# Designing an antibody Fv against a bacterial PIN domain-containing protein

Target sequence: MRVVLADTSYFVAILHPRDGLHERALKVSEQMGQFKMVTTEMILSELLAYFGRKGQHLRYLAVSFVATLRENPNTEIVPQTSSQFREAFRLYRDRPDKAWSLTDCASIVLMKQRGFSEALTHDHHFVQAGFIALLVADAPPSE

Starting heavy chain (HC) and light chain (LC) variable domains, each numbered sequentially: VH: QVQLLQSGAELVRPGSSVKISCKASGYTFTGFYLHWVKQRPGQGLEWIGQINTLFGVAHYNGNFRDKATLTADKSSSTAYMHLSSLTSEDSAVYFCARTFLGDYEIDYWGQGTLVTVSA VL: DIQMTQSPASLSVSVGETVTITCRASENIFDIIIWYQQKQGKSPQLLVYADGSLADGVPSRFSGSGSGTQYSLKINSLQSEDFGSYYCQHYYLNLYTFGAGTKLEIK

Predicted starting complex, target first:
């Protein structure tokens, strides 16, 4: 069973029908078949911040979606720890040549530590870090 | 064109179970919740539950938690509802219906499936 | 744990009259209320979105309004095709609740 990291851009794409990535995000997920999805509390914080600025009912829908993820047996939500923050901060500090957010750095560190090679994202920062970004064109959705 | 095509009418005996299907076409199945709604003759609508078809996670009305089980098959774009331990109270029309994952309006309804529980 | 009380349960009116159907919530529901129409022997159909806009094909004689705990569906100059049942629906954190319904009958 494939194990993939799910990034903020994937979740926004699923929930946003006018996003050019909406249909691709759903299709890639379908074509992958069964997979385990890993995400982080830092990613979910970004997701909730994104929708929280768009009015009360989109805020409620984002909360409901996070509840769905928490109930999905094939989703792991990695809790935020001080150790994870420090390691992400260290990478953020040490790569001033990259436009990687702290959340990107946390995801990159997690993926390296766990040996993940694939992410559900359209963010090219994951490609720069040596990973496969499944929502970036022509990535194979299943193996 | 959006379609939710439900399986045909069922005549079943008390104590048995039934599984009703809802086949989706004309849209991306995993982009929508699938709901099930009960309507007894001459009565109102009663929400049973919904399933997130992408992840297979269901939420239930508490009155149906021990009665209904919702599943979805992404490969066939079909949602299912299993009703157990049938009684005459379960005789009703059952609708499937959809809601976009980023919304909460039920924007399309299936034709309904009549279930009759009779001795 | 929000209770929805829809009133009236039934209403006998003549073509051309104005009708108001009310849904009252036990708590503030932040304008998250949706209206459906069901004609005899048919599936329900979306009538009014939570933002107050009308579903495709719904004539302008229908309108939704309200805030806080009280919401209304108004039908101006009622037509013969408007008879049937009407339901409000509320959403809260993956849970859906329908009002008991209002049956609109010809007088």
């Amino acid at each position: 069973m494939r194990v993939v990291l799910a990034d903020t851009s994937y979740f926004v794409a699923i929930l946003h029908p006018r996003d050019g990535l909406h249909e691709r995000a759903l299709k890639v997920s379908e074509q992958m078949g069964q997979f385990k999805m890993v995400t982080t509390e830092m990613i979910l914080s970004e997701l909730l911040a994104y929708f929280g600025r768009k009015g009360q009912h989109l805020r409620y829908l984002a909360v409901s979606f996070v509840a769905t993820l928490r109930e999905n047996p094939n989703t792991e939500i990695v809790p935020q720890t001080s150790s994870q923050f420090r390691e992400a901060f260290r990478l953020y500090r040490d790569r001033p040549d990259k436009a990687w957010s702290l959340t990107d750095c946390a995801s990159i560190v997690l993926m390296k530590q766990r040996g993940f090679s694939e992410a559900l994202t359209h963010d090219h920062h994951f490609v720069q870090a040596g990973f496969i970004a499944l929502l970036v064109a022509d990535a194979p959705p299943s193996e | 064109q959006v379609q939710l095509l439900q399986s045909g009418a069922e005549l079943v005996r008390p104590g048995s179970s039934v599984k009703i299907s809802c086949k989706a076409s004309g849209y991306t199945f995993t982009g929508f919740y699938l709901h099930w709604v009960k309507q007894r003759p001459g009565q109102g609508l009663e929400w049973i539950g919904q399933i997130n078809t992408l992840f297979g996670v269901a939420h239930y009305n508490g009155n149906f938690r021990d009665k209904a089980t919702l599943t979805a098959d992404k490969s066939s774009s079909t949602a299912y509802m299993h009703l157990s331990s049938l009684t005459s109270e379960d005789s009703a029309v059952y609708f499937c219906a959809r809601t976009f994952l980023g919304d909460y309006e039920i924007d399309y309804w299936g034709q309904g499936t009549l279930v009759t529980v009779s001795a | 744990d929000i209770q929805m009380t829809q009133s009236p349960a039934s209403l006998s009116v003549s073509v051309g009259e104005t009708v108001t159907i009310t849904c009252r919530a036990s708590e503030n529901i932040f304008d998250i209320i949706i209206w459906y129409q069901q004609k005899q022997g048919k599936s329900p159909q979306l009538l009014v979105y939570a933002d107050g806009s009308l579903a495709d094909g719904v004539p302008s004689r229908f309108s939704g309004s309200g805030s806080g705990t009280q919401y209304s569906l108004k039908i101006n100059s009622l037509q013969s095709e408007d008879f049937g049942s009407y339901y409000c629906q509320h959403y809260y954190l993956n849970l859906y609740t329908f009002g008991a319904g209002t049956k609109l009958e010809i007088k």

Every structure and binding outcome described here is computed rather than measured.

## CDR-L1 and the helix around target Tyr60

What happens when LC F30E swaps an aromatic ring for an acid? Predicted binding is sharply reduced relative to the starting design, which serves as the baseline. LC Phe30 rests against target Tyr60 and forms a backbone hydrogen bond with target Gln56, whereas the variant cannot be placed reliably on the target. A charged carboxylate is probably a poor substitute for ring-against-ring packing.

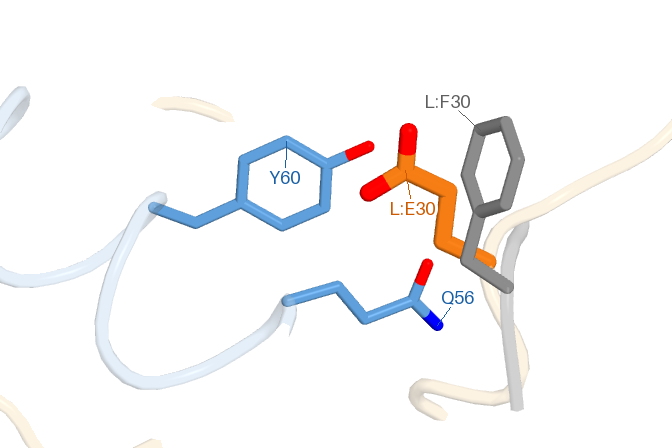
LC F30E is overlaid on the baseline pose, with the old side chain gray, the new one orange, and target Gln56 and Tyr60 blue. Throughout, dashed lines are the polar contacts of just the one model drawn; the text counts only contacts that most of the models share.

How does a larger side chain fare nearby, in LC I32W? It underperforms badly in silico. LC Ile32 also lies against target Tyr60, and no convincing complex emerges with tryptophan. Both residues are hydrophobic, so the likely difficulty is fitting a broad indole into the space of a compact aliphatic group.

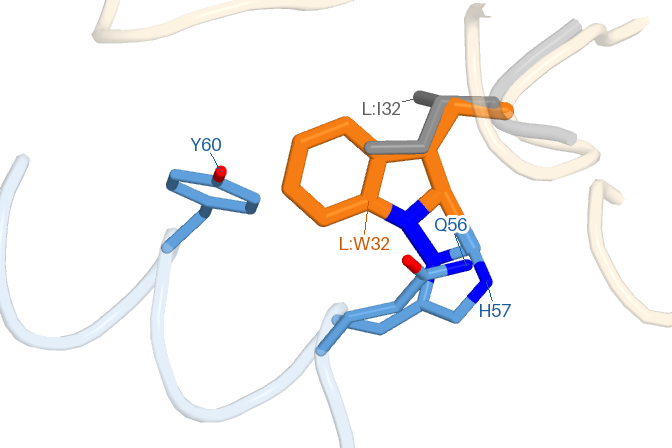
LC I32W is shown beside target Gln56, His57 and Tyr60.

## CDR-H2 and CDR-L1

What does HC L54F do in CDR-H2? The mutation is predicted to be strongly deleterious. HC Leu54 makes a nonpolar contact with Ile14 on a target helix, but phenylalanine leaves the binding mode unresolved. A rigid, flat ring may not fit where the branched leucine does.

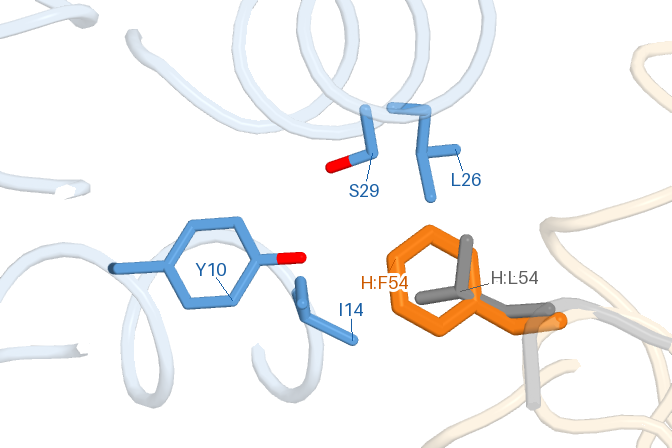
HC L54F appears among target Tyr10, Ile14, Leu26 and Ser29.

What comes of pairing LC F30Y with LC D31G? Predicted binding is reduced. LC Tyr30 keeps the backbone hydrogen bond to target Gln56, but now leans on that residue instead of target Tyr60. LC residue 31 only grazes target Gln56, whether aspartate or glycine. The lost aromatic contact or a more flexible loop could be responsible, and this variant cannot separate the two mutations.

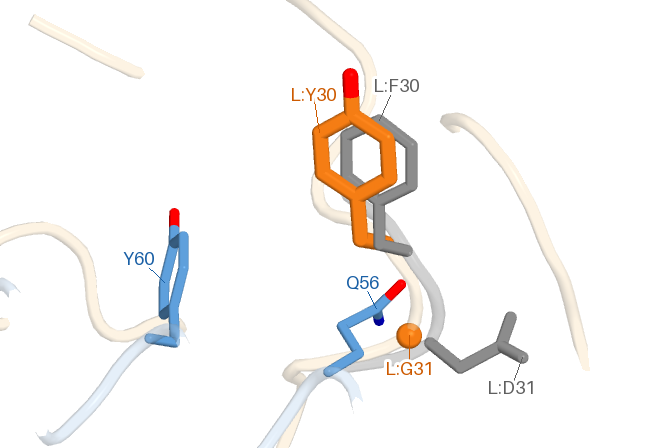
LC F30Y and D31G are drawn with target Gln56 and Tyr60.

## The heavy-chain loops

How does the interface respond to two aspartates, HC T30D and N52D? The variant underperforms the baseline in silico by a wide margin. HC Thr30 contacts and hydrogen-bonds to target Glu30, while HC Asn52 sits against target Thr68; after mutation, the model finds no dependable pose. Repulsion between HC Asp30 and target Glu30 is plausible, though either mutation could contribute.

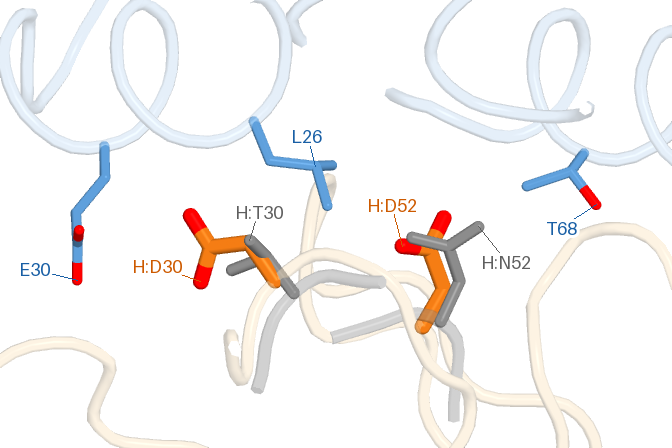
HC T30D and N52D are shown with target Leu26, Glu30 and Thr68.

What if CDR-H3 gains opposite charges through HC G102E and Y104K? Predicted binding falls steeply. HC Gly102 lightly brushes target Leu15, Leu58 and Leu61, and HC Tyr104 lies against target His57 and Leu61. The variant has no trustworthy placement. This leucine-rich surface probably offers little compensation for burying charges, and the pair also adds bulk at the glycine and removes an aromatic ring.

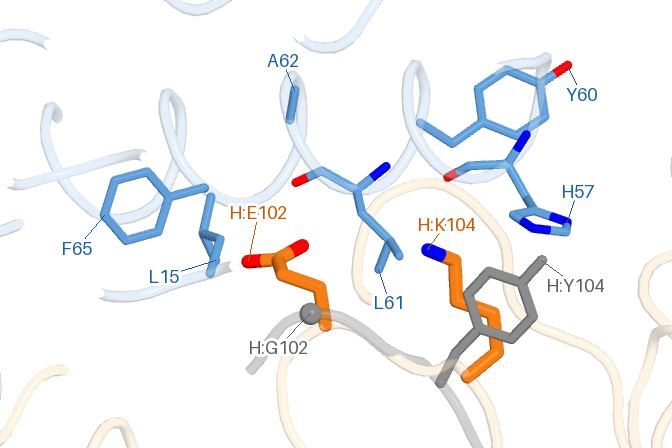
HC G102E and Y104K are overlaid on the baseline pose near target Leu15, His57, Tyr60, Leu61 and Phe65.

What is the effect of a smaller, polar residue in CDR-H2, HC L54T? It is predicted to be highly deleterious. The baseline's contact between HC Leu54 and target Ile14 gives way to an uncertain complex. Threonine may be too short and polar for this patch, which, alongside the phenylalanine result, suggests a narrow preference in size and shape.

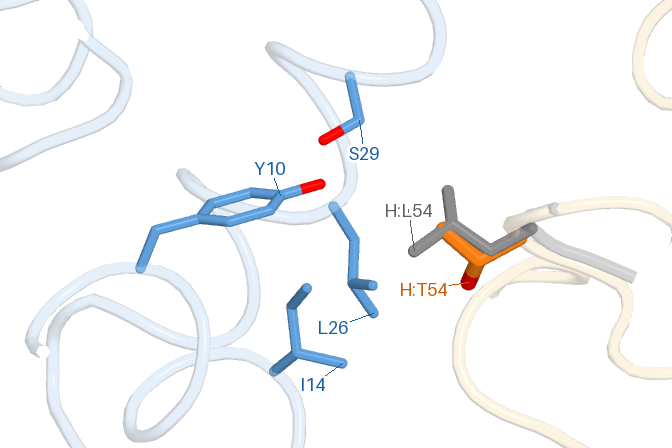
HC L54T is superimposed on the baseline pose beside target Tyr10, Ile14, Leu26 and Ser29.

How do HC Y33F and L54A perform together? They greatly underperform in silico. HC Tyr33 only skims target Thr68, whereas HC Leu54 packs against target Ile14, and the double mutant yields no reliable arrangement. Alanine's short reach would fit the other results at HC position 54, although its effect is not isolated here.

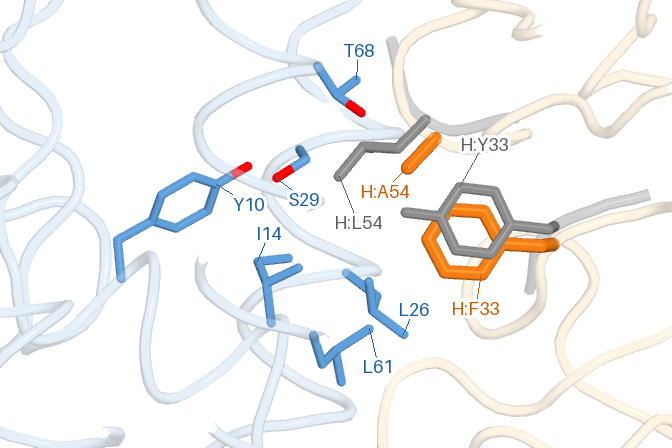
HC L54A and Y33F appear with target Tyr10, Ile14, Leu26, Ser29, Leu61 and Thr68.

## CDR-L3

What follows when LC Y96S replaces a large ring with a small polar group? Predicted binding is improved, and this variant becomes the baseline. Neither tyrosine nor serine touches the target consistently here, and LC Tyr91 loses its hydrogen bond to target Ser64. The contacts do not explain the gain; one possibility is that the smaller residue lets the loop settle differently.

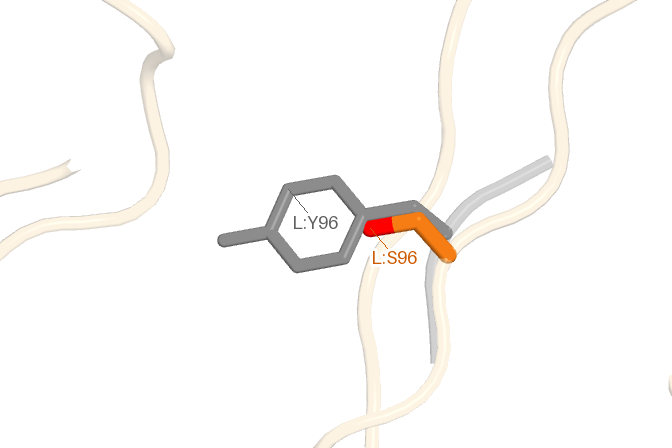
LC Y96S is shown with no target residue close enough to draw.

With LC Ser96 carried forward, what does LC Y92P do? It is predicted to be severely deleterious. LC Tyr92 rests on target Tyr60 in the baseline, while proline makes no lasting target contact. The lost packing probably matters, and proline's constrained backbone may also reshape the loop.

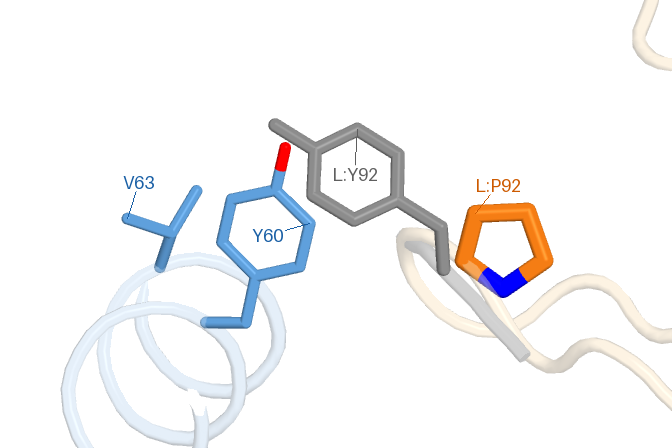
LC Y92P is drawn beside target Tyr60 and Val63.

## Both chains along the target helices

What results from combining HC V57A and LC I32P? Predicted binding is greatly reduced. HC Val57 nestles against target Thr68, Glu71 and Asn72, and LC Ile32 meets target His57 and Tyr60. The variant's position on the target is uncertain. Alanine offers less packing surface and proline may distort CDR-L1, so either could account for the loss.

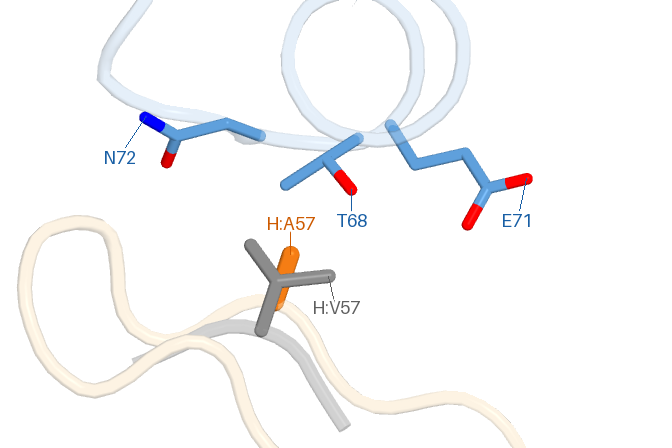
HC V57A is shown with target Thr68, Glu71 and Asn72.

How does HC F100I fare alongside LC N94H? The pair underperforms heavily in silico. HC Phe100 contacts target Leu15, Pro17 and His22. LC Asn94 sits against target Ser64, hydrogen-bonding to its backbone and to target Thr68. No credible complex is modelled for the variant, perhaps because isoleucine covers less surface or because histidine cannot reproduce the amide's bonding geometry.

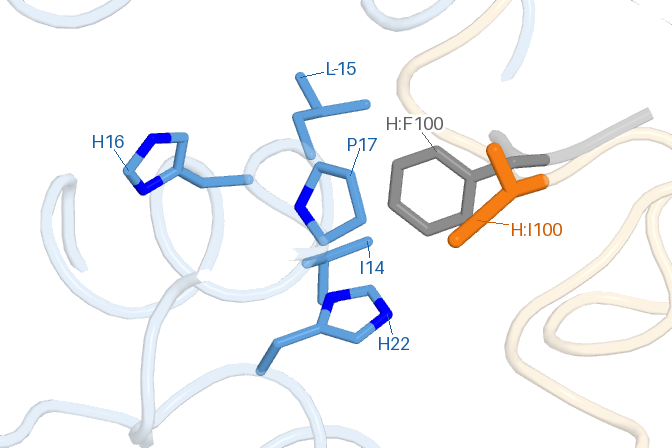
HC F100I appears beside target Ile14, Leu15, His16, Pro17 and His22.

What about enlarging two side chains with HC V57K and LC Y92W? This combination is predicted to be strongly deleterious. In the baseline, HC Val57 meets target Thr68, Glu71 and Asn72, and LC Tyr92 meets target Tyr60. Lysine could in principle pair with target Glu71, but there is no reliable pose to support that idea. Added bulk at either site may crowd the interface.

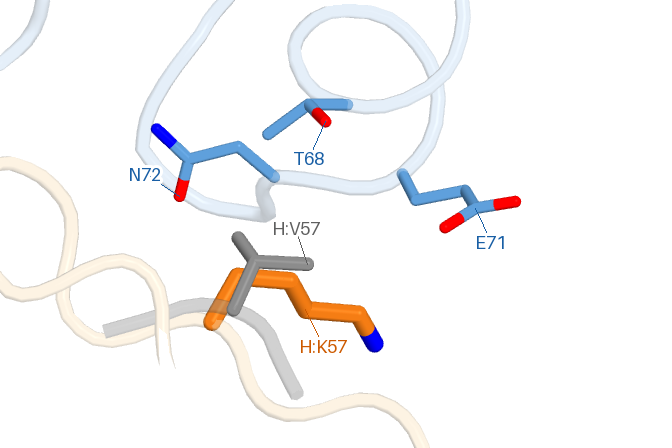
HC V57K is drawn near target Thr68, Glu71 and Asn72.

## CDR-L1, CDR-H1 and their neighbouring loops

What does LC F30Y do without a partner mutation? Predicted binding is essentially unchanged, so the baseline keeps phenylalanine. Both rings lie against target Tyr60, and both residues form backbone hydrogen bonds with target Gln56 and His57. The extra hydroxyl seems tolerated, so the earlier decline with LC D31G may reflect that pairing or the different baseline.

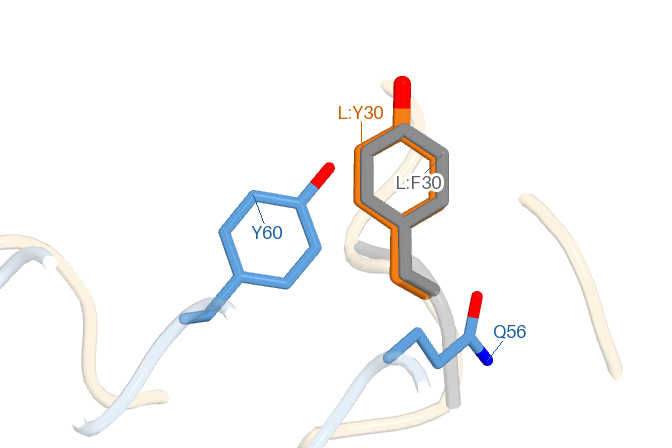
LC F30Y is shown next to target Gln56 and Tyr60.

How does the design respond to HC Y33F with HC D103S? The variant outperforms the baseline in silico, and both mutations are carried forward. HC residue 33 loses its faint contact with target Thr68, while HC residue 103 still just grazes target Leu61. These contacts explain little. Removing a hydroxyl or a charge near a nonpolar surface might make burial easier, but neither mutation can be credited alone.

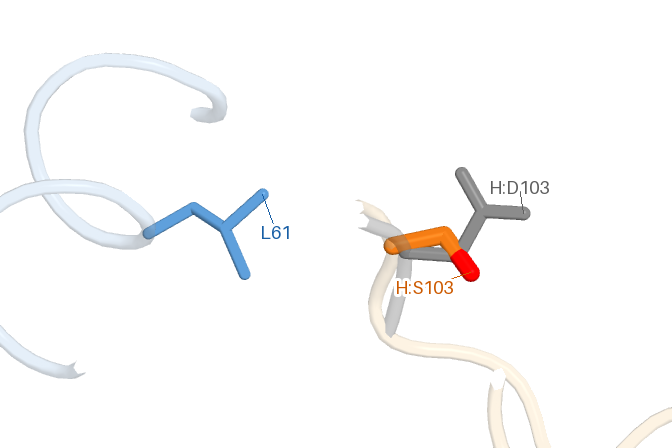
HC D103S appears beside target Leu61.

What changes with LC D31G and Y92L? The pair is predicted to be roughly neutral and is not kept. LC Asp31 forms a backbone hydrogen bond with target His57, which glycine merely brushes. LC Leu92 preserves tyrosine's packing against target Tyr60. Taken with the proline result, this suggests that LC position 92 needs packing and a suitable backbone more than an aromatic ring.

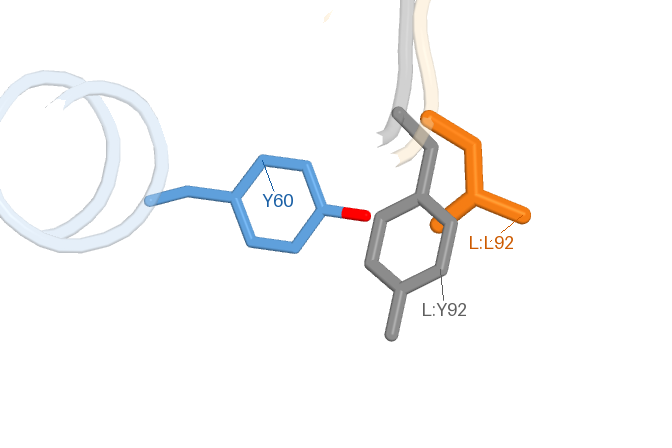
LC Y92L is drawn with target Tyr60.

Where do HC T28V and L54M leave the design? Predicted binding is reduced, and the baseline stands. HC Val28 retains threonine's contact with target Leu26 but lacks the hydroxyl for a hydrogen bond to target Glu23. HC Leu54 packs against target Ile14 and Leu26, whereas methionine only skims these and target Tyr10 and Ser29. LC Leu93 also loses its backbone hydrogen bond with target Ser64. Looser packing and lost bonds may both contribute.

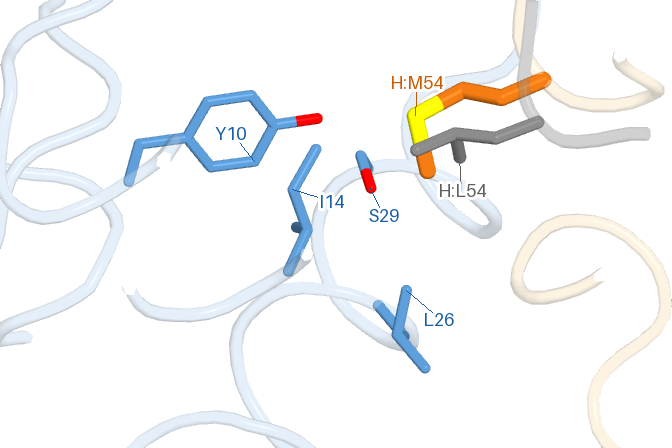
HC L54M is shown among target Tyr10, Ile14, Leu26 and Ser29.

## The whole interface

The best design carries LC Y96S, HC Y33F and HC D103S. It far outperforms the starting design in silico, and its interface is modelled with confidence.

Final sequence: VH: QVQLLQSGAELVRPGSSVKISCKASGYTFTGFFLHWVKQRPGQGLEWIGQINTLFGVAHYNGNFRDKATLTADKSSSTAYMHLSSLTSEDSAVYFCARTFLGSYEIDYWGQGTLVTVSA VL: DIQMTQSPASLSVSVGETVTITCRASENIFDIIIWYQQKQGKSPQLLVYADGSLADGVPSRFSGSGSGTQYSLKINSLQSEDFGSYYCQHYYLNLSTFGAGTKLEIK

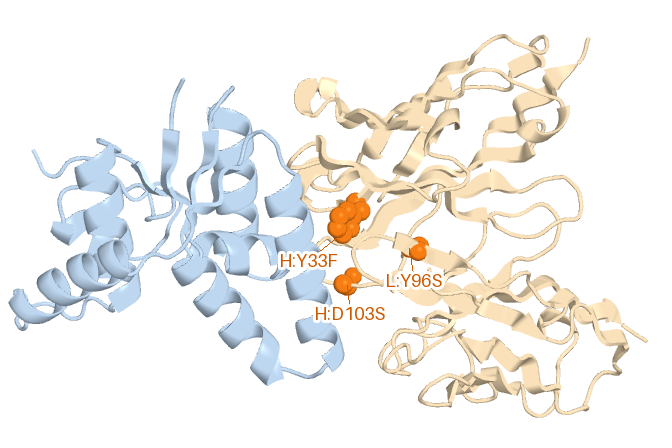
The final complex shows the target in pale blue and the binder in pale orange, with side chains changed from the start as orange spheres.

The predictions favor closely fitted nonpolar side chains on the target's helices and adjoining loops. HC Leu54 meets target Ile14 and Leu26, and every variant replacing it does worse. HC Phe55, never mutated here, covers target Met37, Phe65 and Leu69, with compact HC Val57 nearby. Aromatic HC Phe100 and Tyr104 cover the patches around target Leu15 and Leu61. Target Tyr60 appears best served by a ring at LC 30, isoleucine at LC 32, and tyrosine or possibly leucine at LC 92.

Around this packing, the models favor keeping polar partners: HC Thr28, Thr30 and His59 for target Glu23, Glu30 and Glu71, respectively, and LC Asn94 for target Ser64 and Thr68. They disfavor new charges on nonpolar patches, acids facing acids, oversized rings and proline in the contacting LC loops, although several of these lessons rest on paired mutations. The predicted gains come from smaller side chains at positions with little or no target contact, with the main packing residues left in place.